# Nanobody substitutions against a carboxypeptidase-like regulatory domain

The surface covered by the binder consists mainly of β-strands, bordered by loops and a little helix, and it mixes acidic, basic and hydrophobic side chains. It belongs to a carboxypeptidase-like regulatory domain-containing protein from Dyadobacter. The binder is a 122-residue nanobody with three variable loops, CDR1 to CDR3. All structures and binding outcomes here come from computation, not measurement.

Target sequence: MHLLTIIHLQSCFLKQDRTTTVYGTITDQNGEPVDSILVTAQGSKHVKYEIFDEAFTDETGHYELVADVPRQAHSVNVVIPFSLNKNPKFGKHFKDYLVFKNEIRTLNCCNLDIGGKTRYDFQLIAK

Starting nanobody: QVQLVESGGGLVQAGGSLRLSCAASGRTSDTVSMGWFRQAPGKERDIVAAINFKRDRTYYADSVKGRFTISRDNAKNTVYLQMNSLKPEDTAVYYCNALGFYDSNGQLYDSWGQGTQVTVSS

Backbone model:
């Protein structure tokens, strides 16, 4: 690894690429994939929430969000919105979820490393 | 507040096509994505298709993949749903919705159009 290569990589970090990726799968309590679940990447600036990206899970229960996090946002989270109107499959059938960060169960949901790539899996809990 | 107006519904024979439009007006600059939902009589409202404005990513429910195409016109703040190879089970009121806002109370902003009826006869 030459010094020039190291300087080139550090120049990319100095431009502060804040592109933040979260991905994973959503399953039910039987481990079966759950499609059509809205998932959002959002952050707070002052007292306002902003949505940076959102997607519905596919037929394998997979989602991926790629958020361009502005400098004014100091945090970004992945969220499954509790909204019957915007997330009807979730609101109709489920009341909660278990969270796995990088395949490890966590109660500390659901911050993302700005500029990084994080895996969050959710197991939905039926009503 | 975003105002949404759907149009393009109607009666069509099975195998036919329709194109729905959803014109957005008012405060549209914070809209991240828009989606089409449908509700058949006696059934719950379900997602049909969605498009993310930042990366033009699309989502389709399995029941419509390959037959429906969602698209947008950035200059007109309009989202379209091209519906091909229509089946009687596609009969429903179709609604568009703007996703991605929270209001000042921290509630997910819920902006819906009035709906447009699509009826597919056999």
């Amino acid at each position: 690894m030459h010094l020039l290569t190291i300087i080139h990589l550090q120049s990319c970090f100095l431009k502060q690429d804040r592109t933040t990726t979260v991905y994973g799968t959503i399953t039910d309590q039987n481990g079966e994939p759950v499609d059509s679940i809205l998932v959002t990447a959002q952050g707070s600036k002052h007292v306002k929430y902003e949505i940076f990206d959102e997607a519905f899970t596919d037929e394998t229960g997979h989602y991926e969000l790629v958020a361009d996090v502005p400098r004014q946002a100091h945090s970004v989270n992945v969220v499954i919105p509790f909204s019957l109107n915007k997330n009807p499959k979730f609101g109709k059938h489920f009341k909660d979820y278990l969270v796995f960060k990088n395949e490890i169960r966590t109660l500390n949901c659901c911050n993302l490393d700005i500029g990084g790539k994080t895996r969050y899996d959710f197991q939905l809990i039926a009503k | 507040q975003v105002q949404l107006v759907e149009s393009g519904g109607g009666l069509v024979q099975a195998g036919g096509s329709l194109r729905l439009s959803c014109a957005a007006s008012g405060r549209t600059s914070d809209t991240v994505s828009m989606g089409w939902f449908r509700q058949a009589p006696g059934k719950e409202r379900d997602i049909v298709a969605a498009i993310n404005f930042k990366r033009d990513r699309t989502y389709y429910a399995d029941s419509v993949k390959g037959r429906f195409t969602i698209s947008r016109d950035n200059a007109k703040n309009t989202v379209y749903l091209q519906m091909n190879s229509l089946k009687p089970e596609d009969t429903a009121v179709y609604y568009c919705n703007a996703l991605g806002f929270y209001d000042s109370n921290g509630q997910l902003y819920d902006s819906w159009g009035q709906g447009t009826q699509v009826t597919v006869s056999s």

Residues are numbered sequentially along each chain, without an antibody numbering scheme. Each round alters the nanobody and is compared with the best design so far.

## Positions across the three loops

Round 1 changes Asp110 to Arg in CDR3, and predicted affinity falls. The substitution reverses a charge, but neither this variant nor the starting design can be placed reliably on the target. Comparisons between such designs are tentative, and no contact can account for them.

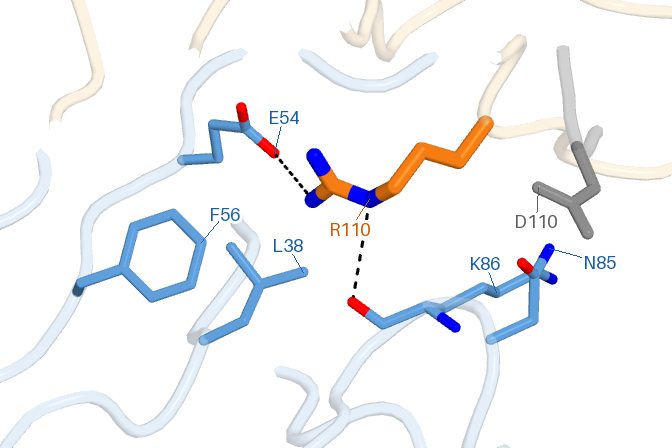
Asp110 to Arg, with the old side chain in gray, the new one in orange, and target residues including Asn85 and Lys86 in blue. In every panel, a dashed line is a polar contact in that particular model; the text follows the consensus of the predictions, so the two can differ.

Round 2 combines Val32 to Phe in CDR1 with Lys54 to Gly and Arg55 to Val in CDR2, giving a poorer predicted binder. The set adds an aromatic ring and removes two positive charges. With the binding orientation still uncertain, the effects cannot be separated.

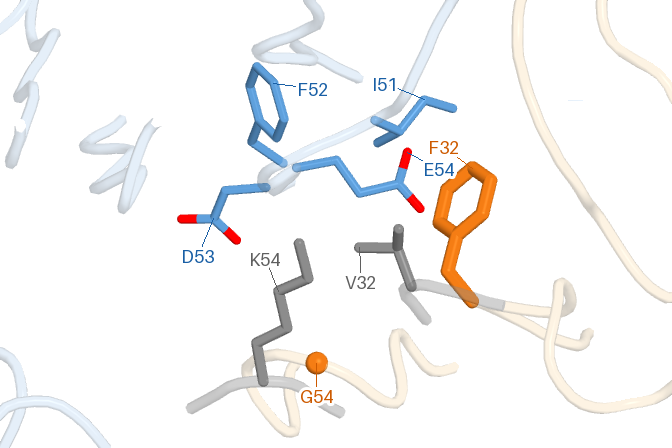
Val32 to Phe and Lys54 to Gly, shown with target Ile51, Phe52, Asp53 and Glu54.

In round 3, Leu99 to Ile in CDR3 is expected to hurt. The side chain stays hydrophobic and branches closer to the backbone, but there is no dependable model of the complex to show why that matters.

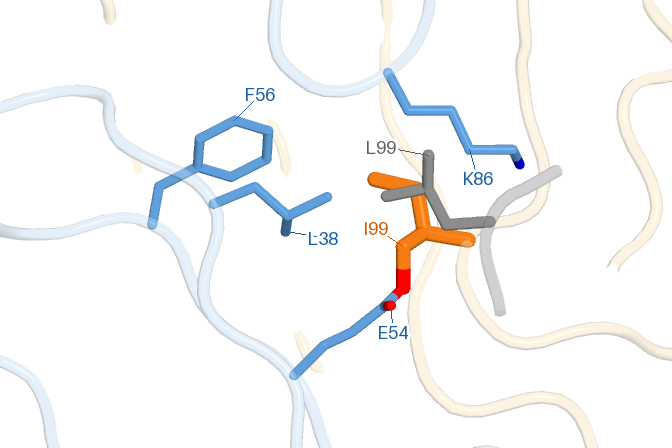
Leu99 to Ile, shown with target Leu38, Glu54, Phe56 and Lys86.

Round 4 tries Asp110 to Glu, and predicted affinity drops. Keeping the negative charge on a longer side chain, like reversing it, leaves the nanobody without a settled position.

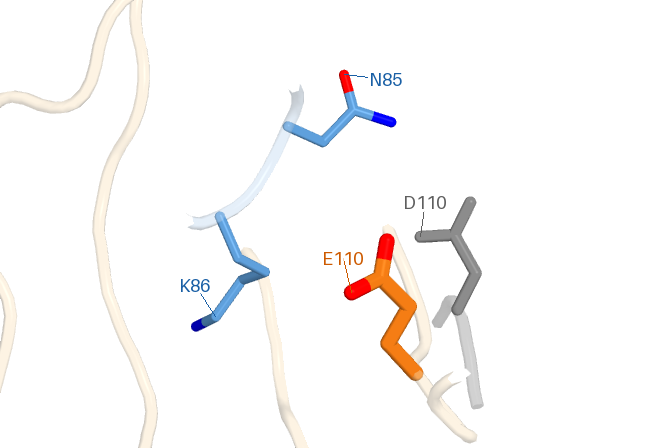
Asp110 to Glu near target Asn85 and Lys86, with the old binder laid onto the new pose.

Round 5 brings together Val32 to Lys and Ser33 to His in CDR1 and Asn52 to Arg in CDR2. The combination is predicted to be harmful. Larger side chains and extra positive charge yield no trustworthy interface, so the cause remains open.

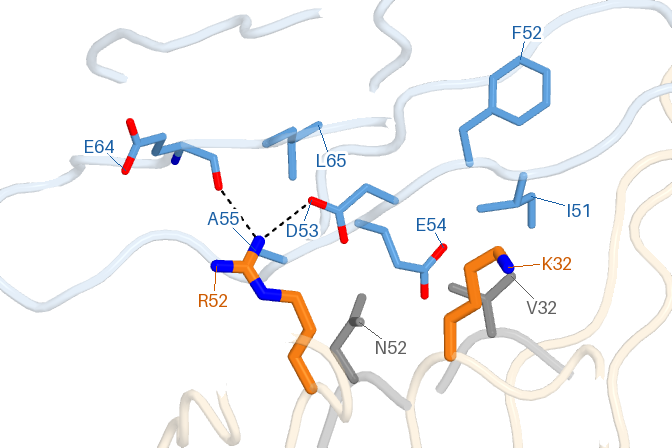
Asn52 to Arg and Val32 to Lys, shown with target residues including Ile51, Asp53 and Glu54.

Arg57 to Gly, the CDR2 substitution of round 6, makes a poorer predicted binder. It removes a long, charged side chain and allows the backbone more freedom, though the model is too uncertain to implicate either change.

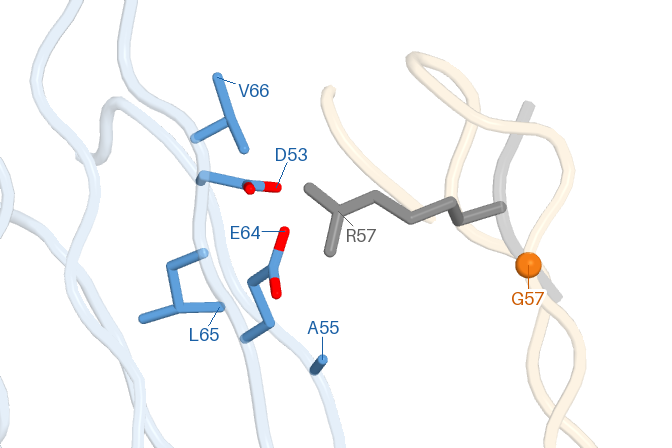
Arg57 to Gly, shown with target Asp53, Ala55, Glu64, Leu65 and Val66.

Round 7 tests Asn52 to Arg alone, and predicted affinity declines. The larger, positive residue is therefore disfavored even without its round 5 companions, although its placement remains unresolved.

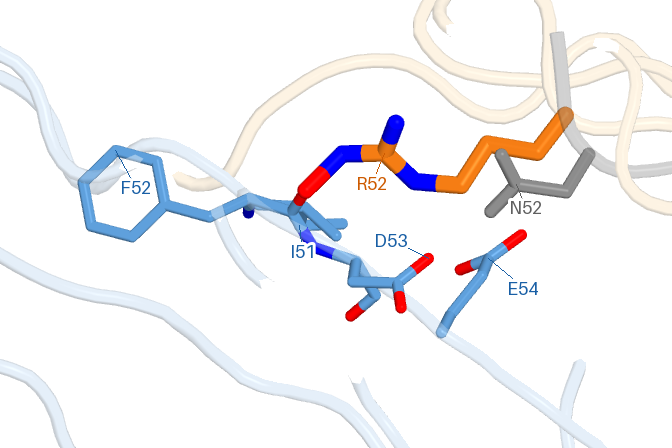
Asn52 to Arg, shown with target Ile51, Phe52, Asp53 and Glu54.

In round 8, Tyr102 to His in CDR3 is expected to hurt. Histidine offers a smaller ring and no hydroxyl, but again there are no reliable contacts to interpret. The starting sequence remains the best design so far.

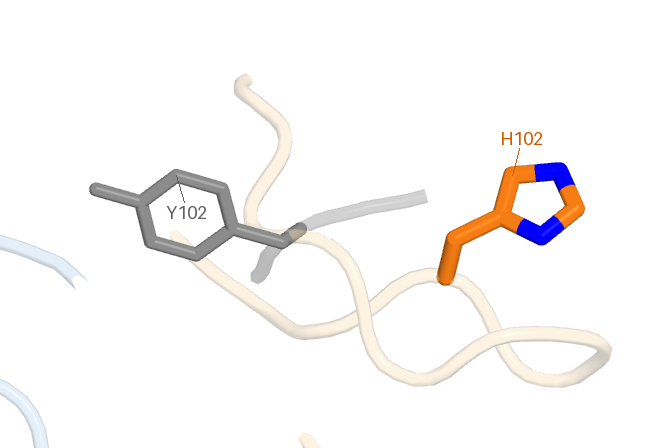
Tyr102 to His, with the old binder laid onto the new pose and no target residue close enough to draw.

Round 9 combines Arg55 to Lys in CDR2 with Ala98 to Leu and Phe101 to Gln in CDR3. Predicted affinity rises sharply, and the nanobody now takes a well-defined position. Its Lys55 lies against target Asp53 and Val66 and hydrogen-bonds to the Val66 backbone. Leu98 makes a backbone hydrogen bond to target Lys86, while Gln101 only grazes target Ile51.

A positive side chain suits the neighborhood of Asp53, but the original arginine was also positive, so charge alone is no explanation. The bond from Leu98 uses its main chain, which suggests that any benefit from the leucine is indirect. No substitution can be credited individually, and all three are carried forward.

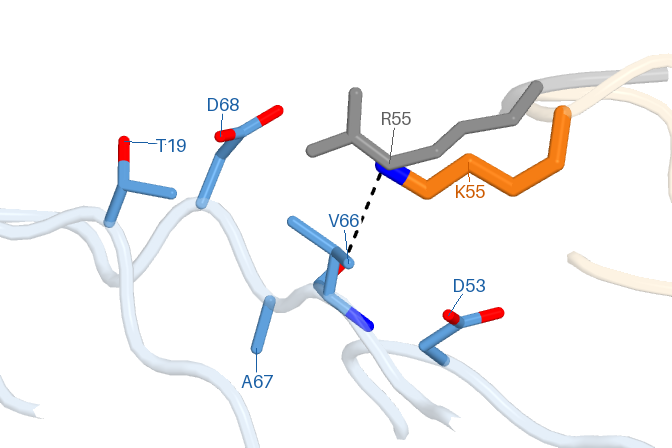
Arg55 to Lys, shown with target Thr19, Asp53, Val66, Ala67 and Asp68.

## CDR2 and the target strand from Asp53 to Thr57

Round 10 changes Arg57 to Lys, which is predicted to be harmful. The arginine forms a salt bridge with target Asp53, hydrogen-bonds to the backbone of target Glu54 and rests against target Ala55. Lysine keeps the charge but holds no lasting contact. The likely difference is arginine's broad guanidinium group, which can donate hydrogen bonds to several partners at once.

The nanobody's Lys55 picks up a salt bridge with Asp53. However, its Asp46 loses one with target Lys92, and its Asn97 no longer packs against target Lys86.

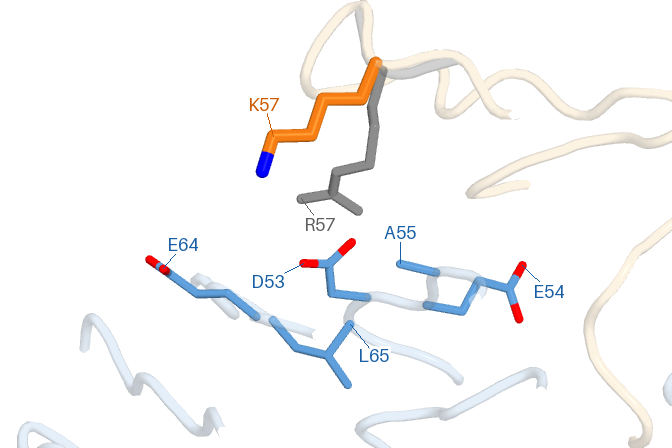
Arg57 to Lys, shown with target residues including Asp53, Glu54 and Ala55.

With Arg57 to Asn in round 11, predicted affinity falls. Asparagine is neutral and probably too short to reach the arginine's partners, and it makes no persistent contact. Nanobody Lys55 again pairs with target Asp53, this time giving up its packing and hydrogen bond with target Val66. The salt bridge from nanobody Asp46 to target Lys92 also disappears.

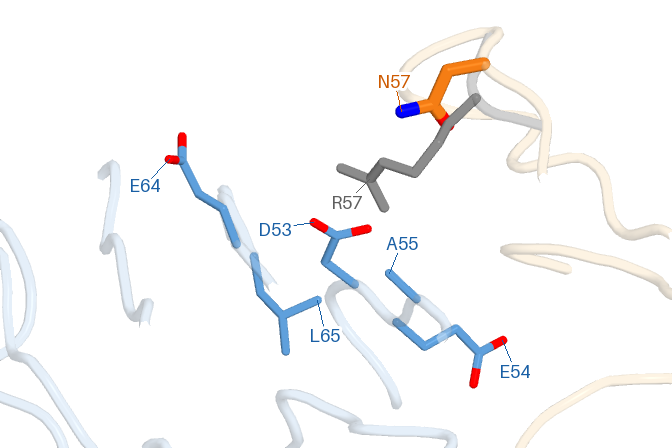
Arg57 to Asn, shown with target Asp53, Glu54, Ala55, Glu64 and Leu65.

Round 12 makes a substitution in each loop: Ser33 to Arg, Arg57 to Leu and Leu108 to His. The result is a much poorer predicted binder that can no longer be placed reliably. Before the change, Ser33 packs against and hydrogen-bonds to target Glu54, Arg57 holds target Asp53 and the Glu54 backbone, and Leu108 leans on target Lys86. Losing Arg57 plausibly contributes, given the preceding rounds, but the other substitutions may add to the damage.

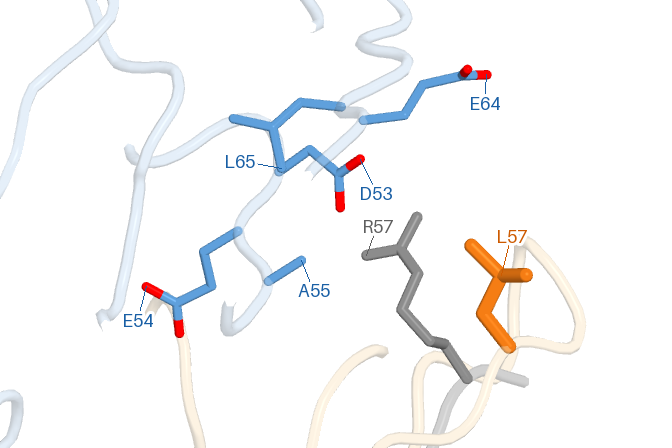
Arg57 to Leu, shown with target residues including Asp53, Glu54 and Ala55.

In round 13, Tyr59 to Trp in CDR2 is expected to help. The tyrosine packs against target Ser36 and Phe56 and hydrogen-bonds to Ser36. Tryptophan keeps that packing and hydrogen-bonds to the backbone of target Thr57 instead. Its larger ring system may cover this patch more fully while still supplying a hydrogen-bond donor. Although nanobody Arg57 loses its packing against target Ala55, the variant becomes the best design so far.

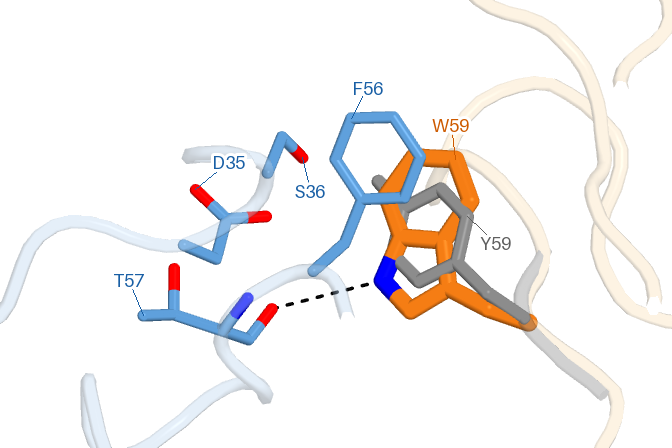
Tyr59 to Trp, shown with target Asp35, Ser36, Phe56 and Thr57.

Round 14 tries Arg57 to Phe, and predicted affinity falls steeply. The model no longer settles on a binding position. A phenyl ring can reproduce neither the salt bridge to target Asp53 nor a side-chain hydrogen bond to the target Glu54 backbone, so bulk appears to be no replacement for arginine's polar tip.

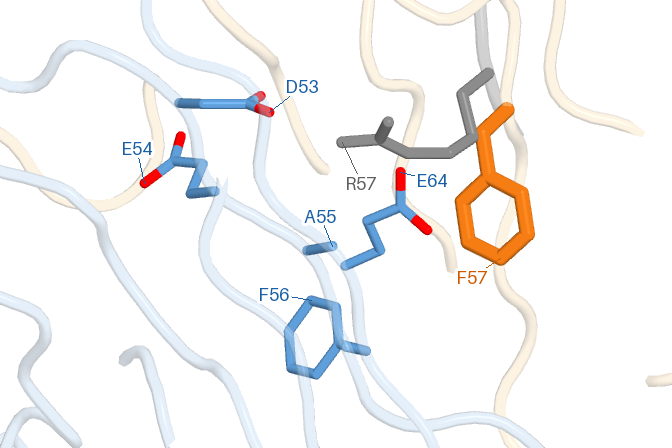
Arg57 to Phe, shown with target Asp53, Glu54, Ala55, Phe56 and Glu64.

## CDR3 and the surfaces around target Phe56 and Lys86

Leu99 to Gln, in round 15, is predicted to be very harmful. The leucine packs against target Leu38, Glu54 and Phe56, while its backbone hydrogen-bonds to target Lys86. With glutamine, the complex loses its defined arrangement. A polar amide probably suits this largely hydrophobic patch poorly. The tentative result for isoleucine in round 3 suggests that shape matters too.

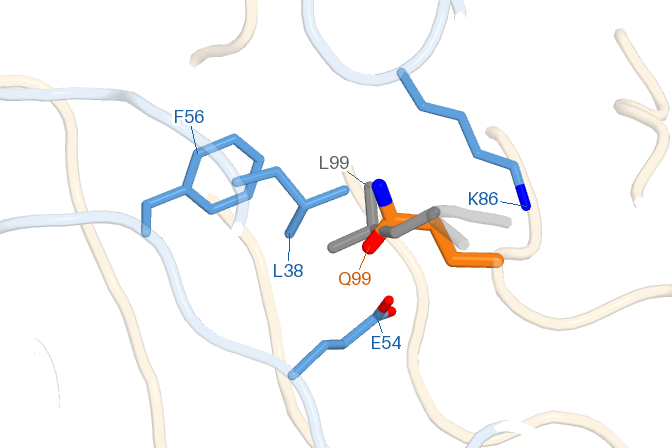
Leu99 to Gln, shown with target Leu38, Glu54, Phe56 and Lys86.

Round 16 changes Leu108 to Ile and yields a better predicted binder. Leucine packs against target Lys86, whereas isoleucine only brushes target Pro81, Ser83 and Lys86, so the local contacts do not explain the gain. Elsewhere, nanobody Lys55 forms a salt bridge with target Asp68, and Gln101 settles against target Ile51. Isoleucine's branching may adjust the loop and the way the nanobody sits. The substitution is kept.

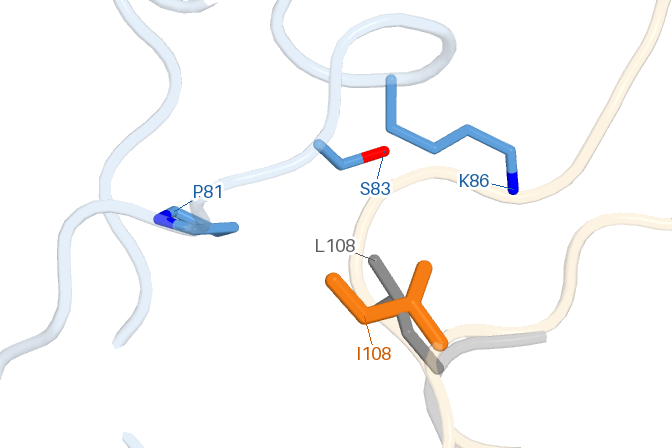
Leu108 to Ile, shown with target Pro81, Ser83 and Lys86.

Round 17 combines Tyr102 to Asp, Ile108 to Ala and Tyr109 to Val, all in CDR3, and is expected to hurt considerably. Tyr102 hydrogen-bonds to target Gln42 and packs against target Gln42, Tyr49 and Ile51. The short, charged aspartate keeps none of these contacts, and Ala108 also has no stable partner. Val109 retains the backbone hydrogen bond to target Lys86.

Nanobody Leu99 loses its own bond to Lys86, and Gln101 loses its packing against target Ile51. Removal of the Tyr102 ring is a plausible cause, but this variant does not isolate it.

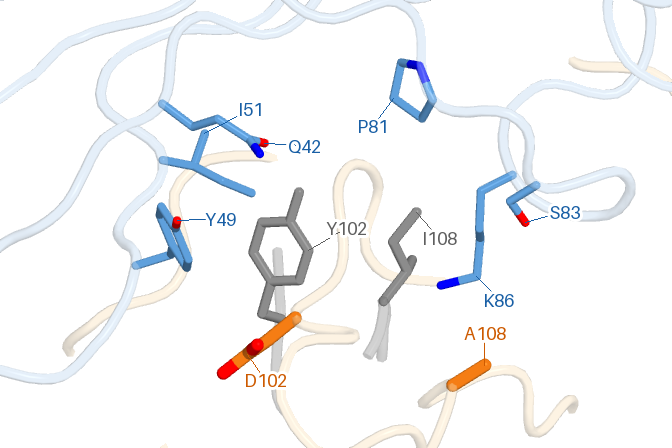
Tyr102 to Asp and Ile108 to Ala, shown with target Gln42, Tyr49, Ile51, Pro81, Ser83 and Lys86.

## Contacts with target Asp53, Glu54 and Asn85

Round 18 introduces Ser33 to Asp, Arg57 to Tyr and Asp110 to Lys. Predicted affinity drops sharply, and the nanobody's placement becomes uncertain. The replaced Ser33 hydrogen-bonds to target Glu54, where an aspartate would bring like charges together. Tyrosine cannot form Arg57's salt bridge with target Asp53, and lysine may upset the hydrogen bond and packing between Asp110 and target Asn85. Any of these could contribute.

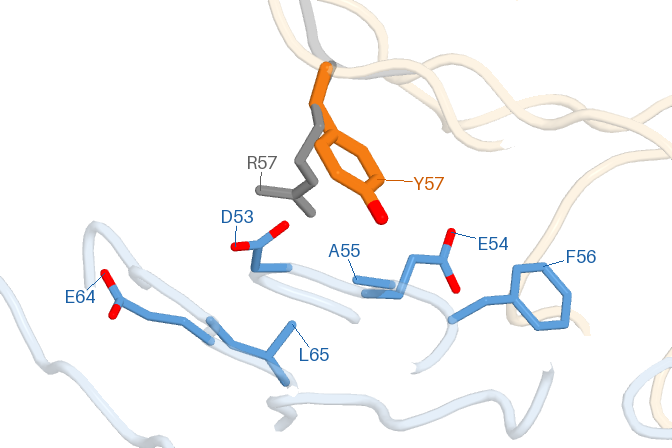
Arg57 to Tyr near target residues including Asp53 and Glu54, with the variant laid onto the earlier design's pose.

## The complete interface

The best design overall comes from round 16 and carries Arg55 to Lys, Tyr59 to Trp, Ala98 to Leu, Phe101 to Gln and Leu108 to Ile. It is a far better predicted binder than the starting nanobody, and its interface is modelled with confidence.

Final nanobody: QVQLVESGGGLVQAGGSLRLSCAASGRTSDTVSMGWFRQAPGKERDIVAAINFKKDRTWYADSVKGRFTISRDNAKNTVYLQMNSLKPEDTAVYYCNLLGQYDSNGQIYDSWGQGTQVTVSS

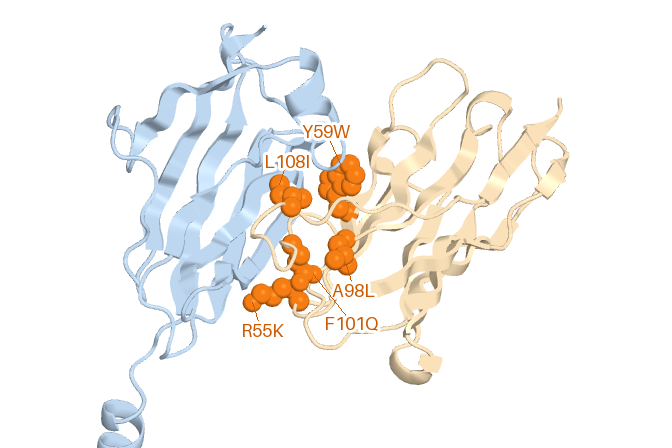
The whole final complex, with the target in pale blue, the binder in pale orange and the side chains that differ from the start as orange spheres.

The predictions favor a binder that meets target Asp53, Glu54 and Asp68 with positive charges and hydrogen-bonding groups. Nanobody Arg57 has the strongest support, since every replacement tried, even lysine, lowers predicted affinity. Lys55 pairs with target Asp68, while the small, neutral Ser33 and Asn52 hydrogen-bond to target Glu54 and Asp53.

Hydrophobic side chains are favored around target Phe56, with leucine at nanobody position 99 and tryptophan at 59, supported by framework Ile47. Nanobody Tyr102 provides an aromatic, hydrogen-bonding side chain against target Gln42, Tyr49 and Ile51. Target Lys86 is held by the backbone of nanobody residues 98, 99 and 109 and by packing from Phe37, Asn97 and Trp112. Nearby, Asp110 engages target Asn85, and isoleucine is preferred to leucine at position 108.

The predictions argue against replacing Arg57 or making position 99 polar. Less firmly, they discourage larger or charged residues at positions 33 and 52, smaller ones at 102, and changes to Asp110. Nanobody Asp62 remains close to the like charges of target Asp35 and Glu59, a possible weakness that no round tests.